Interviewer: A helical phenylalanine sits among the hydrophobic contacts at this site on the target, a Bacillaceae sporulation protein. Its partner is a 65-residue minibinder.

Target: MDFTLGYLREALSNYERSSVCERIVGKLGEQSFTSEVEFVRILDEDEIQFLNNILPDEIKYAFDEQDFIRGNQLNEVYEQLI

Starting binder: MTERRRAKIDAKGYFRQIMALAAQLEAFNRSPKDGDDDAEDRALKQGISDLFDLWLASMEVLRND

Modelled complex:
């Protein structure tokens, strides 16, 4: 799995009860994506909205813990959605 | 330049600056220290916090578009 998408998959584990999250996780498992750019192209509108809602929080959590690598990787996904 | 395009430029710049300060903080924390260096630690952390607030404001523009 792409390095950036690995951080995304880990962040999604915090939202396992959401059916939208489960669809996103399923899409991550269906193919070998070479980048987050490639991955975001296959997302539906509600999946994009879900990520837009959670990623600012996940990036903040990473920075609060001084895990700047994780925060930067999650931000690479987020920048593709905006 | 549209408001959305400006906000994207601003957010990328703020985030790049955050990452630069984070690298300085990590290097500072690895350096051997004699005595109390709390002022530099606080300044770097405050700069990161300030830039993150600016980044959030830029993201709010993008989410409301």
């Amino acid at each position: 799995m792409d390095f950036t998408l690995g951080y995304l998959r880990e962040a999604l584990s915090n939202y396992e009860r959401s059916s939208v999250c489960e669809r996103i996780v399923g899409k991550l498992g269906e193919q070998s994506f070479t980048s987050e750019v490639e991955f975001v192209r296959i997302l539906d509108e509600d999946e994009i909205q879900f990520l837009n809602n959670i990623l600012p929080d996940e990036i903040k959590y990473a920075f609060d813990e001084q895990d700047f690598i994780r925060g930067n990787q999650l931000n690479e996904v987020y920048e593709q959605l905006i | 330049m549209t408001e959305r395009r400006r906000a994207k430029i601003d957010a990328k710049g703020y985030f790049r600056q955050i990452m630069a300060l984070a690298a300085q903080l990590e290097a500072f924390n690895r350096s051997p220290k004699d005595g109390d260096d709390d002022a530099e630690d606080r300044a770097l952390k405050q700069g990161i916090s300030d830039l993150f607030d600016l980044w959030l404001a830029s993201m709010e523009v993008l989410r409301n578009d």

Designer: That is target F63. Every structure and binding outcome here is computed, not measured. Replacements are always in the binder, and each mutant is compared with the parent, the best design so far.

Interviewer: Binder F15, in helix 1, touches target I59, F63, N72 and N75, while binder A22 and I48 meet target F68. Is F15→V with A22→G and I48→M a gain, a loss or neutral?

Designer: A predicted loss, with no reliable bound arrangement. Valine may leave a gap and glycine may loosen the helix, but the replacements cannot be judged separately.

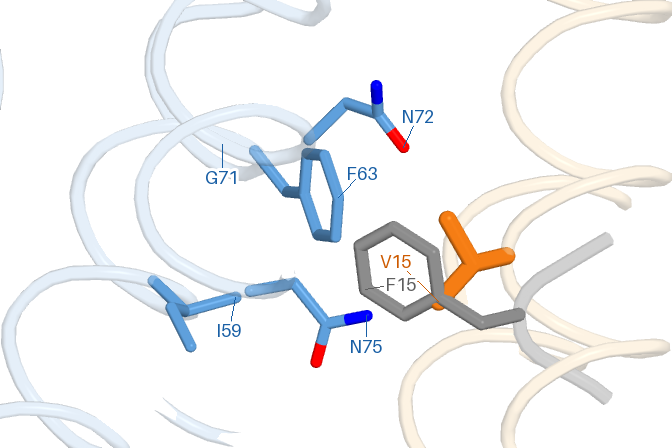
F15→V, with the old side chain gray, the new one orange, and target I59, F63, N72 and N75 blue. The close-ups each come from a single predicted structure, whose polar contacts are dashed; the text follows the consensus of the predictions, so the two can differ.

Interviewer: Binder W55, in helix 2, rests against target I59 and Y78. Does W55→K make a better or worse binder?

Designer: A worse one, as modelled, and its placement is uncertain. Charged lysine probably suits this hydrophobic patch poorly.

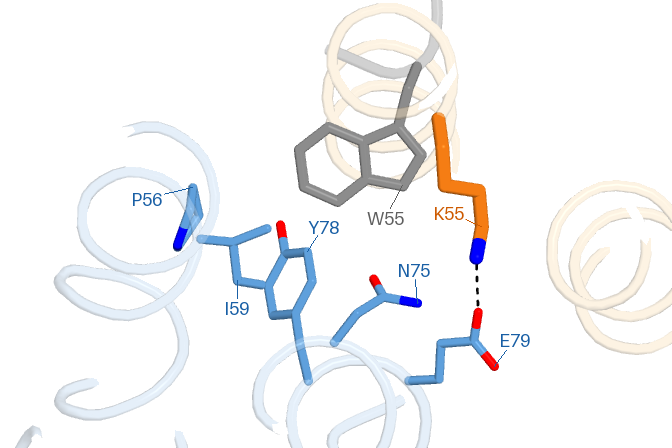
W55→K near target P56, I59 and Y78.

Interviewer: Binder K12, in helix 1, touches target E79. Does K12→R enhance affinity?

Designer: No, predicted affinity is comparable, so the parent stays. Arginine forms a salt bridge with E79, but lysine already supplies positive charge there.

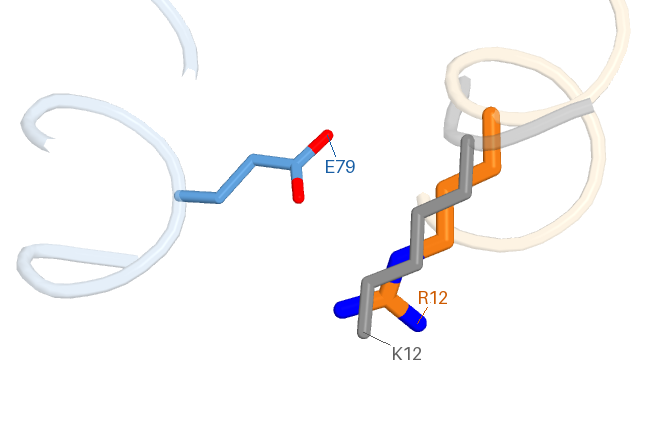
K12→R beside target E79.

Interviewer: Binder F52 lies against target I59, K60 and F63, sharing a patch with F15, while binder R63 grazes the target. How would you label F15→Y, F52→D and R63→V together?

Designer: A large predicted loss, without a dependable pose. Aspartate against hydrophobic side chains is a plausible cause, though the other replacements may contribute.

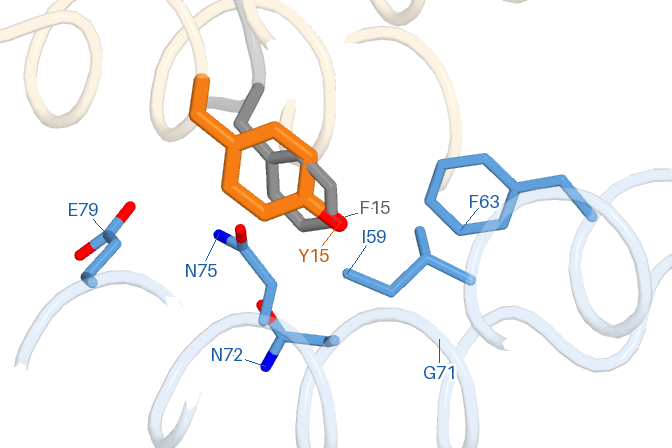
F15→Y laid onto the parent's pose, near target I59, F63, N72 and N75.

Interviewer: Binder R6, early in helix 1, has no lasting target contact. Is R6→Q better or worse?

Designer: Neither; predicted binding stays comparable. Glutamine also stays clear of the target, and contacts shift elsewhere without net benefit.

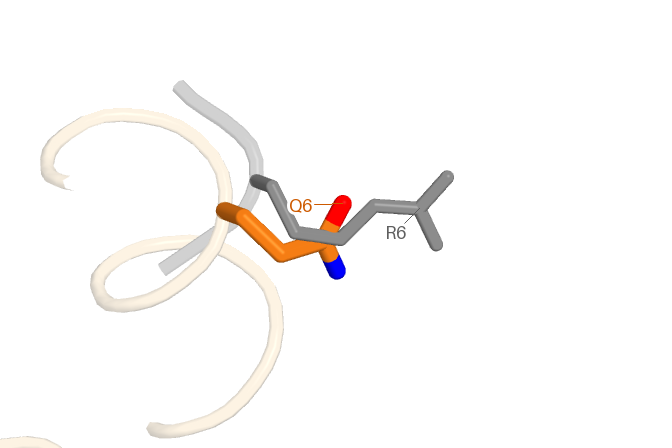
R6→Q, with no target residue close enough to draw.

Interviewer: Binder M59, in helix 2, touches target Y78 and I82. Does M59→A raise affinity over the parent?

Designer: Yes, predicted affinity is greatly enhanced, and this becomes the parent. A59 and binder W55 meet target P56, binder L56 reaches target K60, and binder R63's backbone hydrogen-bonds to target Q49. The small side chain probably lets the helix settle closer.

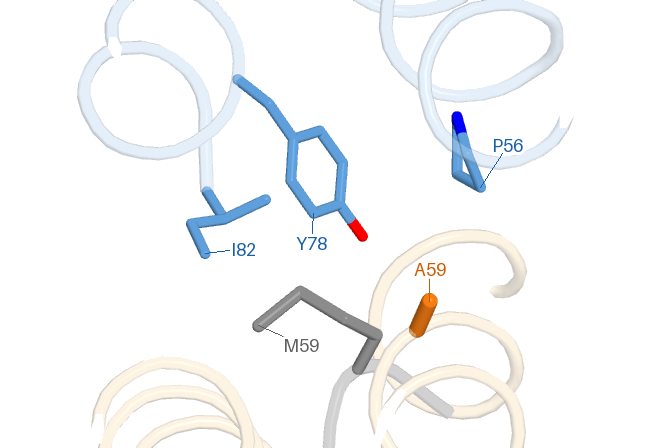
M59→A among target P56, Y78 and I82.

Interviewer: F52→M replaces the helix 2 ring touching target I59, K60 and F63. Gain, loss or neutral?

Designer: A predicted gain, carried forward. Methionine keeps K60 and F63, and binder I48 meets target F68, although positions 15 and 52 both lose target I59. A flexible side chain may fit this arrangement more easily.

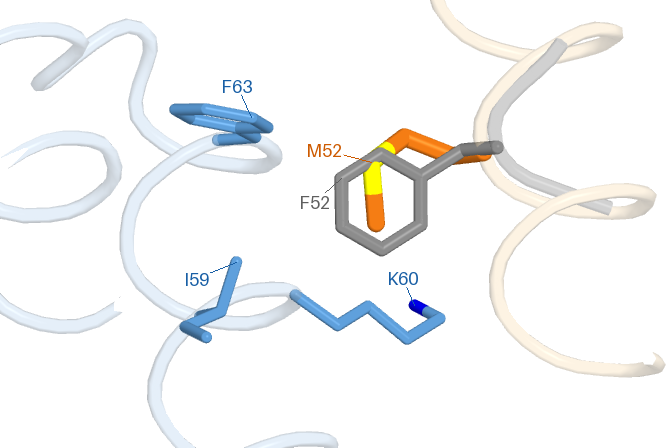
F52→M beside target I59, K60 and F63.

Interviewer: Binder K12 still touches target E79. Does K12→R make this parent better or worse?

Designer: Neither, by prediction, so lysine stays. Arginine adds a salt bridge and a hydrogen bond to E79's backbone, perhaps offset by the cost of shedding water.

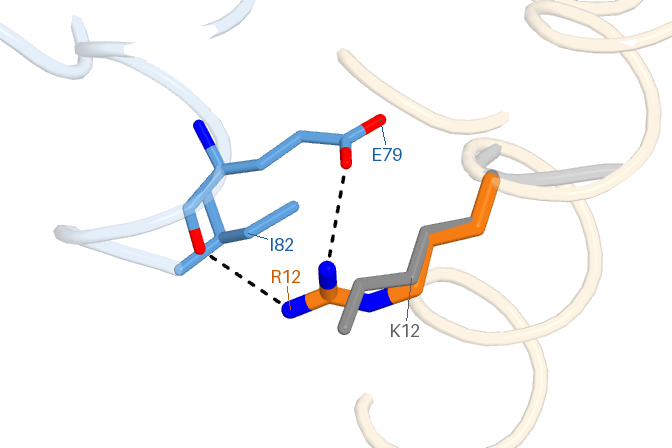
K12→R near target E79 and I82.

Interviewer: Binder R5 has no regular partner, K12 meets target E79, and W55 covers target P56, I59 and Y78. Do R5→E, K12→R and W55→F enhance affinity?

Designer: Yes, computed affinity is enhanced, and all three are kept. R12 bonds to E79 as before, F55 retains I59 and Y78, and E5 stays free. Since K12→R alone is neutral, the smaller ring or altered charge may help, but neither is isolated.

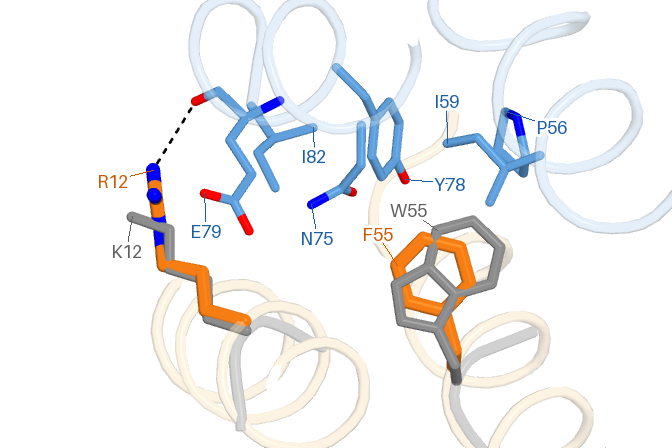
W55→F and K12→R with target P56, I59, Y78 and E79.

Interviewer: Binder F15 and M19 share target F63 and N72, and binder L56 touches target P56 and K60. What label fits F15→T, M19→Y and L56→F?

Designer: A large predicted loss. T15 and Y19 hydrogen-bond to target N75, and F56 adds target D57, but position 15 loses F63 and N72. New polar bonds may not repay the missing ring, though the blame could be shared.

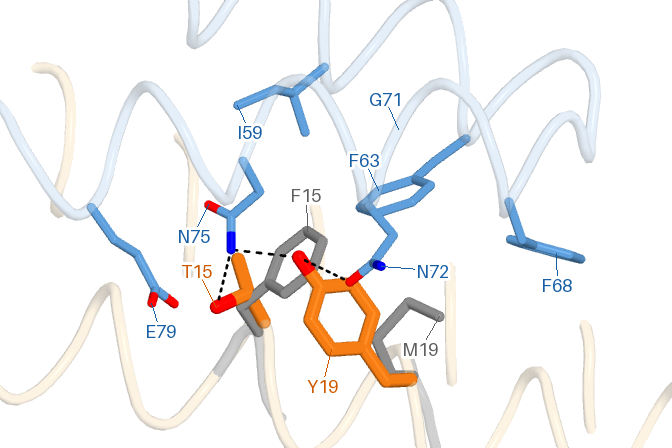
F15→T and M19→Y near target F63, N72 and N75.

Interviewer: Binder A23, in helix 1, makes no consistent target contact. Better or worse with A23→G?

Designer: Neither; modelled binding is comparable, presumably because glycine also sits outside the interface. Alanine stays.

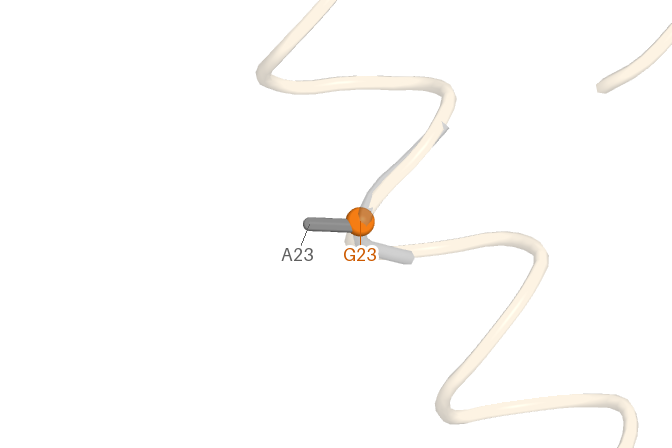
A23→G, with no target residue within drawing range.

Interviewer: At the binder's tail, L62 touches target I82, R63 hydrogen-bonds to target N53's backbone, and D65 brushes target Q49. Is affinity enhanced by L62→I, R63→A and D65→S?

Designer: Yes, in the prediction, making this the parent. I62 keeps I82, A63's backbone bonds to Q49, and S65 has no firm contact. The helix end may sit more comfortably, but no single replacement earns the credit.

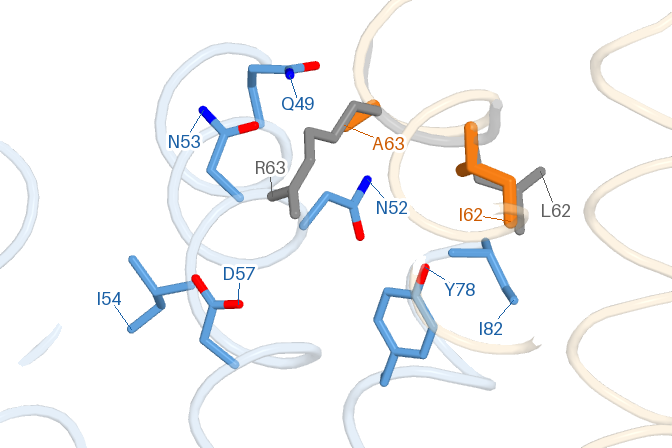
R63→A and L62→I near target Q49, N53 and I82.

Interviewer: Binder Q17 and S49 lack stable target contacts, while A63 has that backbone bond. Are Q17→E, S49→D and A63→R a gain, a loss or neutral?

Designer: Neutral, as predicted, and not kept. R63 trades the bond for contact with target N53, and binder D49 approaches the similarly charged target D64. Exposure to water may soften both changes.

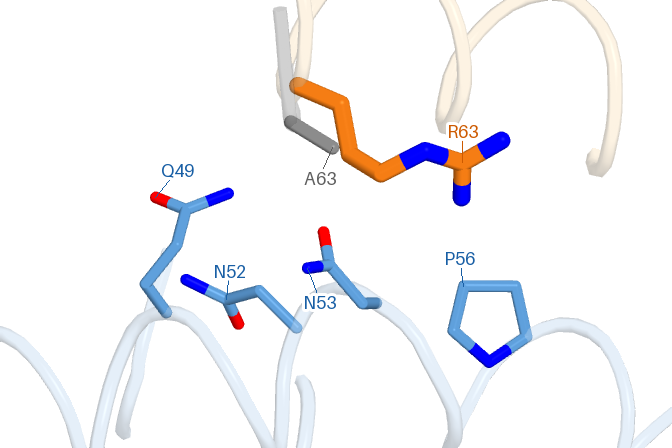
A63→R near target Q49, N52, N53 and P56.

Interviewer: Binder R12 bonds to target E79 and I82, binder K45 skims target Q66, and L56 meets target P56 and K60. Do R12→Y, K45→Y and L56→R make a better or worse binder?

Designer: A far worse one, by prediction, with no trustworthy placement. Tyrosine cannot keep the salt bridge, and R56 may repel K60, but both explanations are inferences.

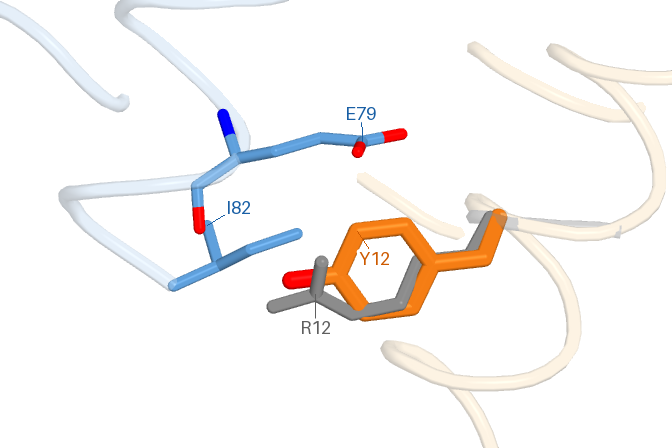
R12→Y laid onto the parent's pose, beside target E79 and I82.

Interviewer: Binder M52 touches target K60 and F63. Does the reversal M52→F enhance affinity?

Designer: No, expected affinity is comparable, and methionine stays. Binder F52 and F15 regain target I59 while binder F55 loses it. Methionine's earlier advantage apparently depends on its surroundings.

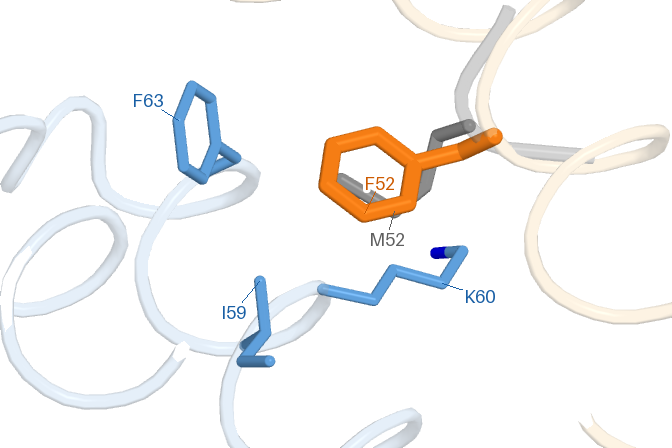
M52→F beside target I59, K60 and F63.

Interviewer: Now M52→F joins S31→E, in a loop free of the target, and L56→D, which replaces the leucine against target P56 and K60. Gain, loss or neutral?

Designer: Neutral in the prediction, so the parent stands. F52 again reaches target I59, E31 stays free, and D56 forms a salt bridge with K60 that may compensate for lost packing.

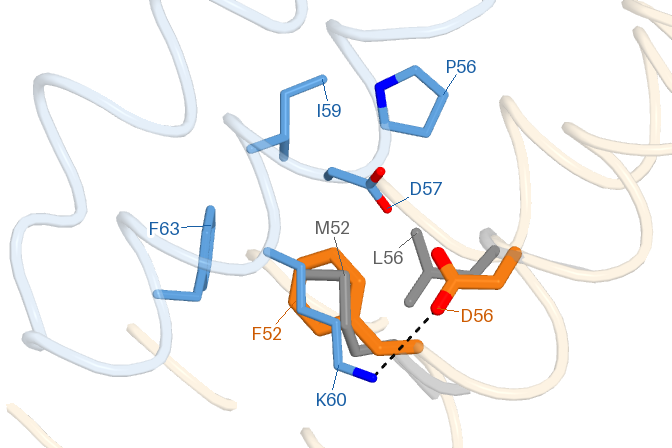
M52→F and L56→D near target P56, I59, K60 and F63.

Interviewer: Which design ranks best overall?

Designer: The one carrying R5→E, K12→R, F52→M, W55→F, M59→A, L62→I, R63→A and D65→S, predicted to bind far better than the start.

Its sequence: MTERERAKIDARGYFRQIMALAAQLEAFNRSPKDGDDDAEDRALKQGISDLMDLFLASAEVIANS

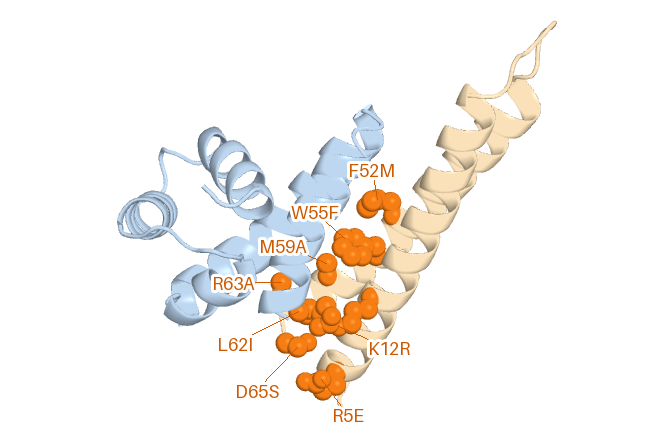
The whole complex, target pale blue and binder pale orange, with side chains that differ from the start as orange spheres.

Interviewer: What does this target want from a binder?

Designer: The predictions favor a close-fitting hydrophobic face. The clearest preference is for alanine over methionine at binder position 59, against target P56. Around it, they favor phenylalanine at 15 against target F63, N72 and N75, methionine or phenylalanine at 52 against target K60 and F63, and an aromatic ring at 55 against target I59 and Y78.

At the edges, they favor a positive side chain at binder position 12 for target E79 and a branched hydrophobic one at 62 for target I82. Position 56 accepts leucine or aspartate beside target K60. The predictions disfavor lysine at 55. Less certainly, because the evidence comes from combined replacements, they also disfavor small residues at 15, aspartate at 52, tyrosine at 12 and arginine at 56.